# Mutating a minibinder against a Moraxella DUF4148 protein

The target is a DUF4148 domain-containing protein from Moraxella.

Target sequence: MKKLLLASLLTMASSSAFAYCSYSTYISDDDKYNSSGSYLAGSVSKASAAAILRQNRVYSGSTECGLHNTSNRAKFEAKVRKSNISSATIRNIVRGNPYVTVVIHNSHVEVY

Starting binder: SKADEDAAKKHMSALRKSTTPEQVKANYKLAFAALLKAKISSSGDSVLVPIYEHRIRKLRGLYDIKLAEAQ

Predicted starting complex, target first:
């Protein structure tokens, strides 16, 4: 009776509360340089991964998550820097060309 | 191909360093040709074709920025 309805509502609400927007993308070698030509992948660090993920959205042709907007990209980069992202994911972004899924929440970013 | 990829990287690097409209246009044209050739050579590859399309879009955005800076 109420347990099934409550569990369903909690599950749906929990799922909705954790996701703001998401997208999937390839990280190419082009994403490892900014428009001035500075190399973004000099170290395997969250700061480098955040910069690369930000650069990936520059002129991506997508409006998803509002990341076509320069100010939103800056806020996104800052949010990634505060997020708990695994060391393996960071290394793959900085050193490789992975296909990743990015999920942006109000307070943090998940990357798979 | 590796040759097309190496050419694209070379010409995009040159585009980032370009300071005149002539340099910007020339390096864009070369980078675009290399990426387009790579995309065409990857025809039917559901992984590679979207990667090259993404890169071409980003190349066009870089071109617009560099051209505006050079003028």
């Amino acid at each position: 009776m109420k347990k099934l309805l409550l569990a369903s509502l909690l599950t749906m609400a929990s799922s909705s509360a954790f996701a703001y927007c998401s997208y999937s993308t390839y990280i190419s070698d082009d994403d490892k340089y900014n428009s001035s030509g500075s190399y973004l992948a000099g170290s395997v660090s969250k700061a480098s991964a955040a910069a690369i993920l930000r650069q990936n959205r520059v002129y991506s042709g997508s409006t998803e998550c509002g990341l076509h907007n320069t100010s939103n990209r800056a806020k996104f980069e800052a949010k990634v820097r505060k997020s708990n992202i695994s060391s393996a994911t960071i290394r793959n972004i900085v050193r490789g060309n992975p296909y990743v899924t990015v999920v942006i929440h109000n307070s943090h970013v998940e990357v798979y | 191909s590796k040759a097309d990829e190496d050419a694209a990287k070379k010409h995009m690097s040159a585009l980032r360093k370009s300071t005149t409209p002539e340099q910007v246009k020339a390096n864009y044209k070369l980078a675009f040709a290399a990426l387009l050739k790579a995309k065409i050579s990857s025809s039917g590859d559901s992984v590679l074709v979207p990667i090259y399309e993404h890169r071409i879009r980003k190349l066009r955005g870089l071109y617009d920025i560099k051209l505006a800076e050079a003028q």

All structures and outcomes here are predictions from modelled interfaces, not measurements.

## Along the binder's third helix

How is predicted binding affected by L62->Y? Negatively, so the starting binder remains our working design. The mutation trades a helix 3 leucine for a larger aromatic ring with a hydroxyl group. Neither version can be placed reliably on the target, so contacts cannot explain the drop.

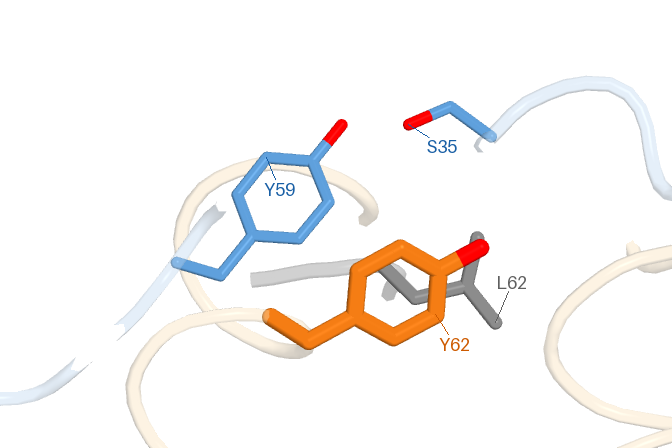
L62->Y with target S35 and Y59, showing the old side chain in gray, the new one in orange and target residues in blue. In every panel, a dashed line is a polar contact in that particular model; the text goes by what most predictions agree on, which may be fewer bonds.

Is L62->V predicted to strengthen or weaken binding? To weaken it, and leucine stays. Again there is no dependable picture of the complex. Valine is shorter and branches close to the backbone, which may suit this helix poorly.

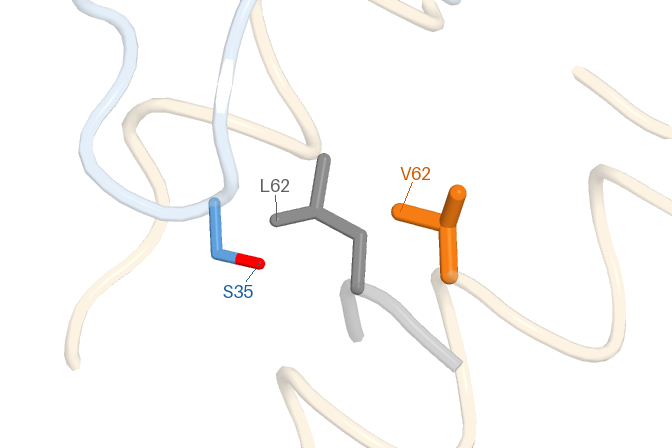
L62->V with target S35.

Does I51->R undermine the working design? No, predicted binding improves greatly, and we carry the mutation forward. With isoleucine, the binder had no settled position on the target. Now it has one, with R51 of helix 3 resting against target Y26. Arginine's flat, positively charged tip pairs well with aromatic rings, which plausibly helps anchor the helix.

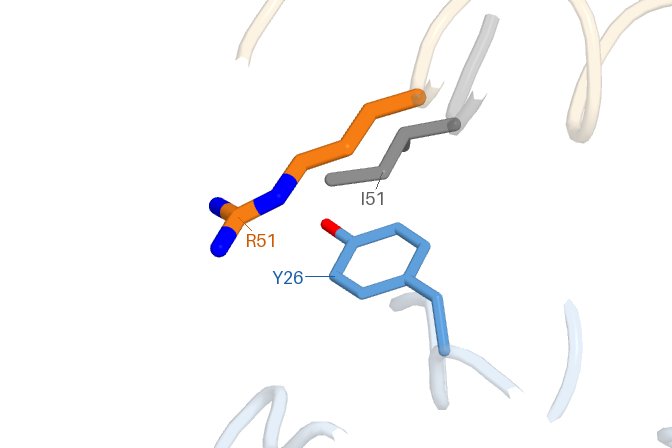
I51->R with target Y26.

Is the R60->E variant expected to bind more tightly than the working design? Yes, so E60 joins R51. Both the old and new side chains lie against target S60, leaving the gain unexplained by contacts. One possibility is that glutamate eases charge repulsion along helix 3, where the binder's own R57 sits a turn away.

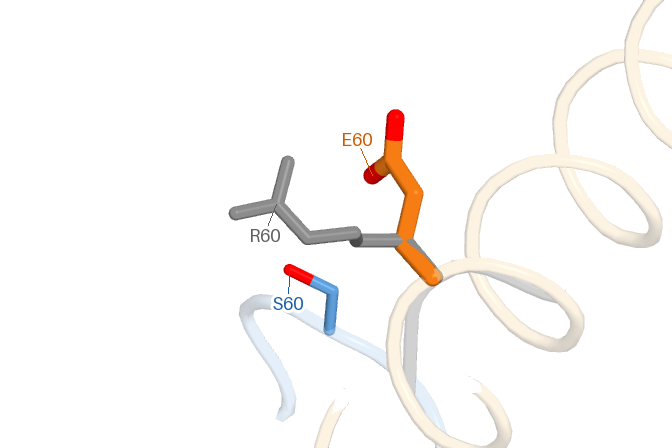
R60->E with target S60.

Frankly, is G61->A bad news for binding? Yes, predicted binding suffers badly, and we keep glycine. Binder G61 only grazes target Y59 and S60. Alanine presses against that tyrosine, but two hydrogen bonds disappear: one between the backbones of binder R57 and target S60, and one from binder K58 to the backbone of target V58. Even a methyl group seems enough to hold the helix away from this target loop.

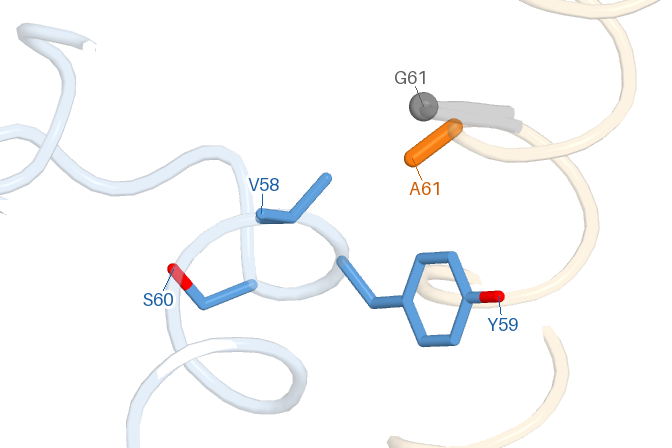
G61->A with target V58, Y59 and S60.

I65->K: keep or toss? Toss, because computed binding is far worse. Binder I65, late in helix 3, lightly touches target S35 and V58, and with lysine the complex becomes uncertain. A charged side chain is probably a poor partner for the target's nonpolar valine.

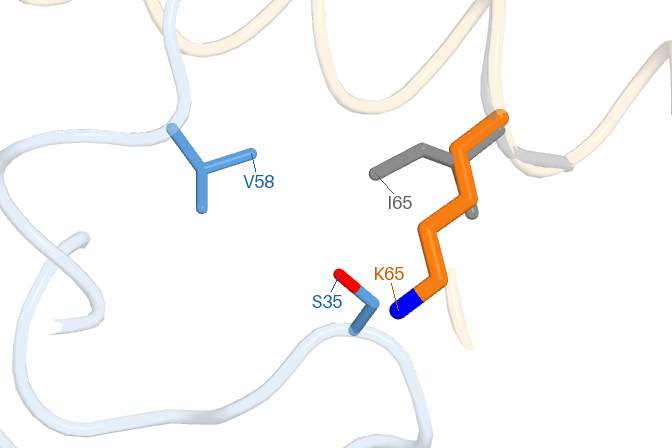
I65->K, overlaid on the earlier design's pose, with target S35 and V58.

How does I65->Q affect predicted binding? Very negatively, so isoleucine stays. Its light contacts with target S35 and V58 again give way to an unresolved placement. Glutamine is neutral, so charge alone cannot explain both rounds. The position appears to need hydrophobic character.

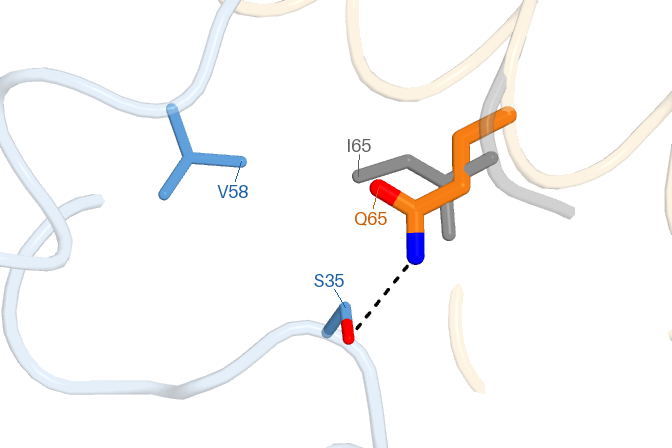
I65->Q with target S35 and V58.

## Around target D30, D31 and the V58 loop

Is R55->G predicted to strengthen or weaken binding? To weaken it greatly, and we retain arginine. From helix 3, R55 lies against target S28 and D30 and forms a salt bridge, a pairing of opposite charges, with the aspartate. The glycine variant has no clear bound arrangement. It cannot make that bridge, and its flexibility may also loosen the helix.

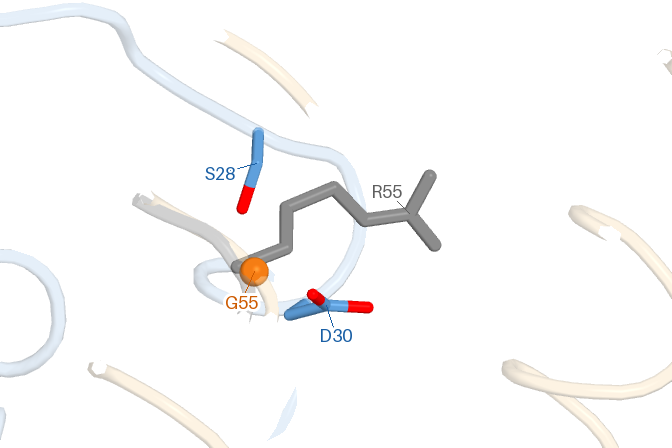
R55->G, overlaid on the earlier design's pose, with target S28 and D30.

Does R57->M undermine what the working design does well? Yes, predicted binding falls, so we set it aside. Methionine preserves both the contact with target Y59 and the backbone hydrogen bond with target S60, so the contacts offer no explanation. Perhaps arginine's charge better suits the tyrosine ring or the binder's nearby E60.

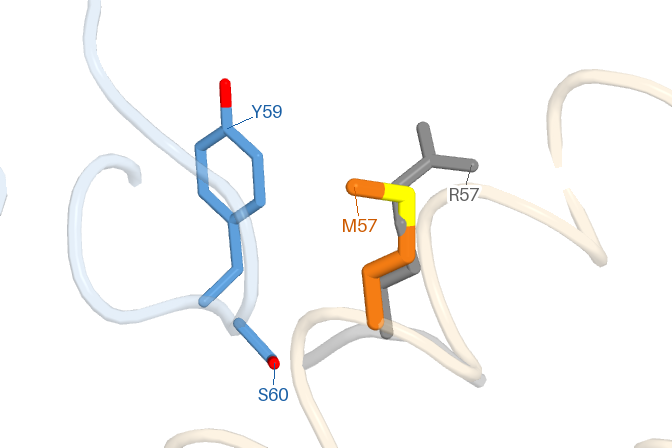
Binder R57->M with target Y59 and S60.

Should we expect K58->R to bind more tightly than the working design? No, modelled binding is weaker, and lysine stays. Binder K58 contacts target D30, D31 and Y59, forms a salt bridge with D31, and hydrogen-bonds to the target backbone at Q55 and V58. Arginine keeps the bridge and those bonds, adds a bond to the backbone of target D30, and now lies against target Q55, N56, V58 and Y59. Binder R16 also gains a hydrogen bond to the D30 backbone. Extra contacts thus guarantee nothing, and the bulkier tip may simply fit less comfortably.

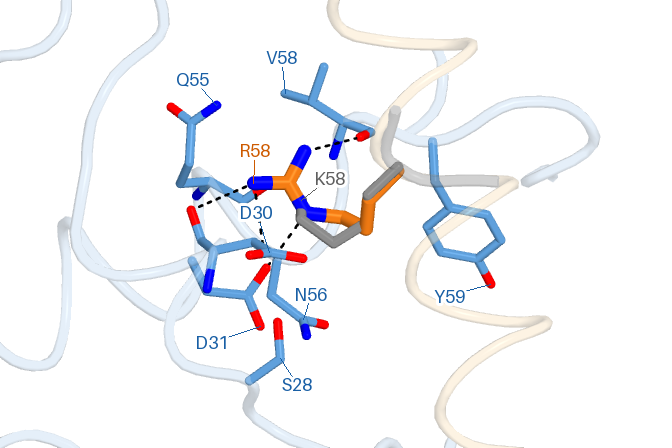
K58->R with target S28, D30, D31, Q55, N56, V58 and Y59.

Is I65->A bad news for binding? Yes, predicted binding drops sharply, leaving the working design unchanged. Where isoleucine brushed target S35 and V58, alanine yields no trustworthy complex. Taken with lysine and glutamine, this suggests that binder position 65 needs reach as well as a nonpolar surface.

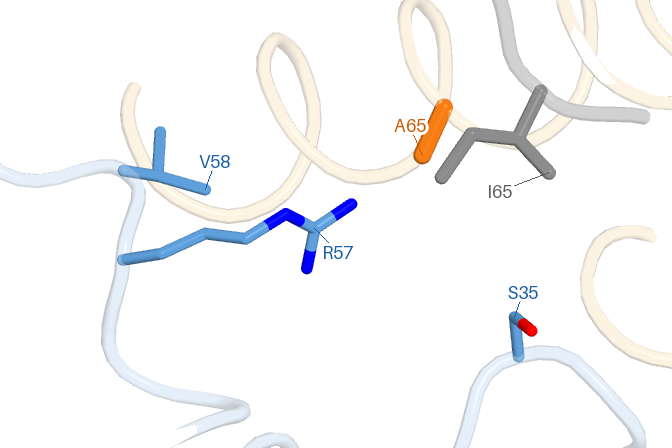
I65->A with the target's S35, R57 and V58.

## The first helix and the target's Y33 loop

R16->W: keep or toss? Toss, since predicted binding is much worse. R16 extends from binder helix 1 to lie along target Y33, S35 and G37, and with tryptophan the binder's placement is in doubt. A broad, rigid ring probably cannot follow this loop as a flexible arginine does.

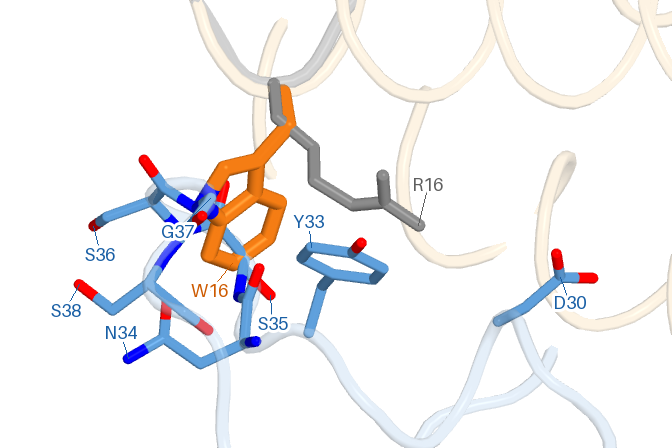
R16->W, overlaid on the earlier design's pose, with target D30 and Y33 through S38.

How is computed binding affected by M12->S? Very negatively, so methionine remains. M12, a turn from R16 on binder helix 1, rests against target D30, while the serine variant finds no definite position. Serine is likely too short to supply that packing.

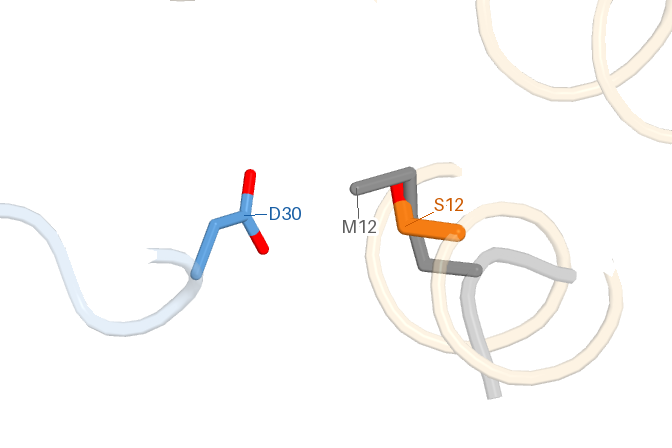
M12->S with target D30.

Is R16->K predicted to strengthen or weaken binding? To weaken it severely, and we stay with arginine. Lysine preserves the charge, yet the fit along target Y33, S35 and G37 can no longer be modelled reliably. We can infer that arginine's extra length or its flat, hydrogen-bonding guanidinium group matters too.

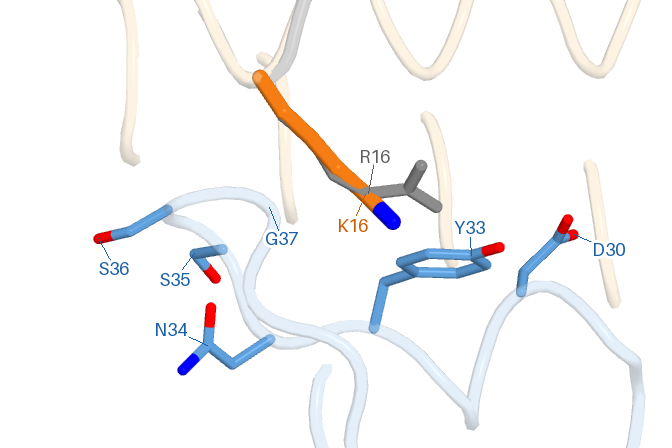
R16->K, overlaid on the earlier design's pose, with target D30 and Y33 through G37.

## Beside target D31 and Y59

Does H54->K undermine the working design? Yes, predicted binding is far weaker, so histidine stays. H54, on helix 3, makes glancing contact with target T25, Y26, D31, N56 and Y59. With lysine, no convincing arrangement emerges, despite the nearby aspartate. A compact ring may fit among these neighbours better than a long, charged chain.

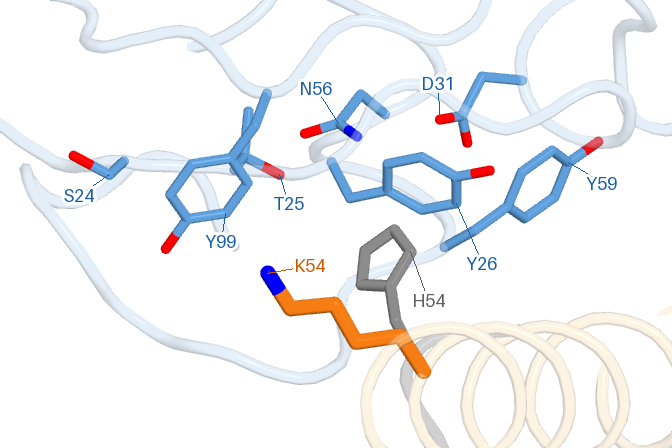
H54->K with target residues including T25, Y26, D31, N56 and Y59.

Is the K58->S variant predicted to bind more tightly than the working design? No, it is predicted to be weaker, and we keep lysine. Serine still meets target Y59, but loses the contacts with target D30 and D31, including the salt bridge, and the bonds to the target backbone. The effect spreads: binder R55 stops packing against target D30, and binder R57 loses its contact with target Y59 and its bond with target S60. Lysine apparently helps seat its neighbours.

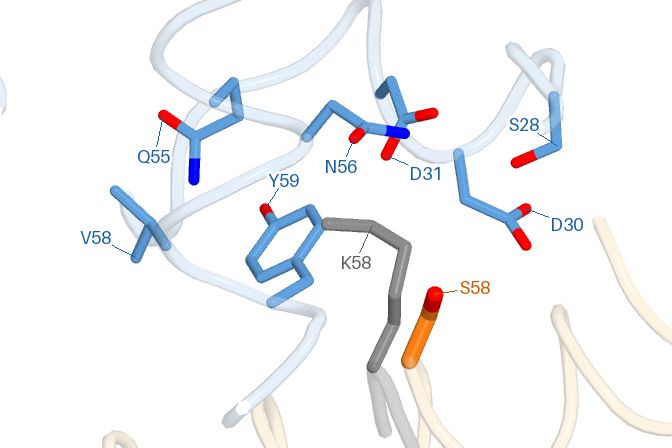
K58->S with target S28, D30, D31, Q55, N56, V58 and Y59.

## The first helix and target D30

Honestly, is A8->I bad news for binding? No, it is good news: predicted binding rises, and I8 enters the working design. Alanine here on helix 1 has no consistent contact with the target, whereas isoleucine just reaches target D30. Binder R16 gains a hydrogen bond to that aspartate's backbone, while binder R55 loses its packing against it. The larger side chain may subtly reposition the helices, though the same R16 bond appeared with K58->R and cannot ensure a gain alone.

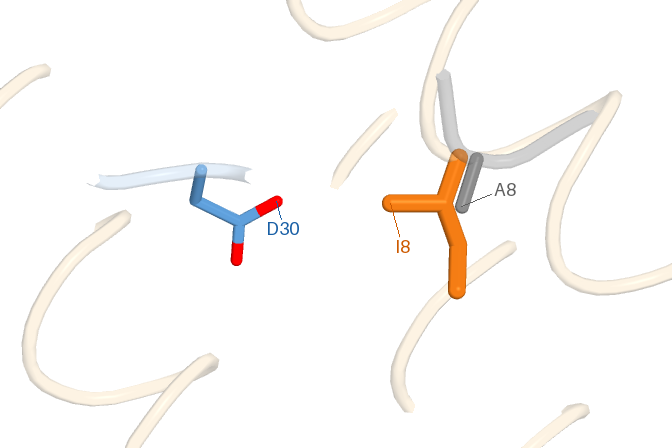
A8->I with target D30.

R16->V: keep or toss? Toss, as modelled binding is far worse. Binder R16 now bonds to the backbone of target D30 as well as lining target Y33, S35 and G37. Valine leaves the complex poorly defined, presumably because its side chain has neither the reach nor a hydrogen-bond donor.

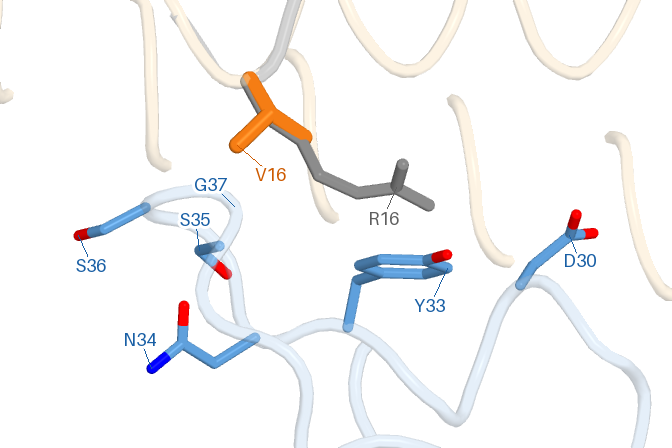
R16->V, overlaid on the earlier design's pose, with target D30 and Y33 through G37.

How does R16->Y affect predicted binding? Very negatively, and arginine remains. Tyrosine offers size and a hydroxyl group, but the binder again lacks a reliable placement. Like the other replacements here, it seems unable to match arginine's shape and bonding along the target loop.

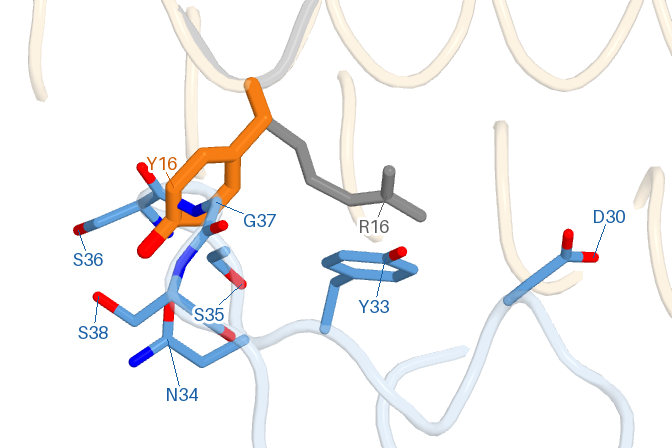
R16->Y, overlaid on the earlier design's pose, with target D30 and Y33 through S38.

## The whole interface

The best design in the series is A8->I/I51->R/R60->E. It is predicted to bind far better than the start, and its interface is modelled with confidence.

Its sequence: SKADEDAIKKHMSALRKSTTPEQVKANYKLAFAALLKAKISSSGDSVLVPRYEHRIRKLEGLYDIKLAEAQ

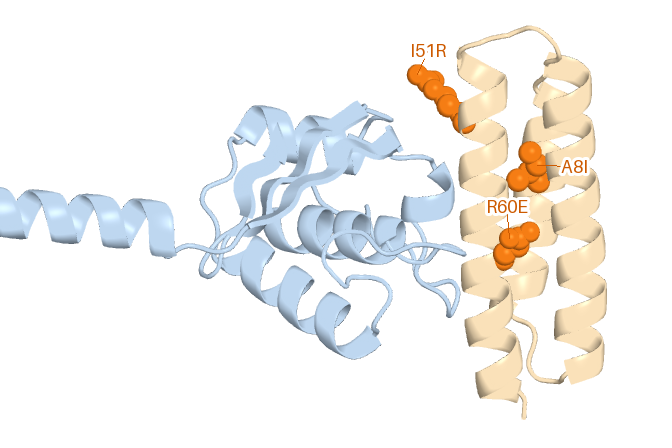
The whole final complex, with the target pale blue, the binder pale orange and side chains that differ from the start as orange spheres.

So what does this target want from a binder? On helix 3, the predictions favor positive charges facing its aspartates: R55 forms a salt bridge with target D30, and K58 forms one with target D31 while hydrogen-bonding to target S28. They favor R51 against target Y26, with binder H54, R57 and K58 gathered around target Y59. Binder R57 also bonds to the target backbone at S60 and G61. Further along, hydrophobic L62 and I65 meet target S35 and V58 respectively, and binder K66, never varied here, bonds to the S35 backbone. Glutamate is preferred to arginine at binder position 60, and glycine to alanine at 61.

On helix 1, the predictions favor sizeable nonpolar side chains near target D30, with M12 against it and I8 at the margin. They strongly favor arginine at position 16, where it reaches both the D30 backbone and the target's Y33 loop.

They argue against adding bulk at binder position 61, putting small or polar residues at 65, trimming the side chains at 12, 55 or 58, and replacing H54, R57 or L62 with the residues tried. They also warn against treating lysine and arginine as interchangeable: position 16 does better with arginine, and position 58 with lysine.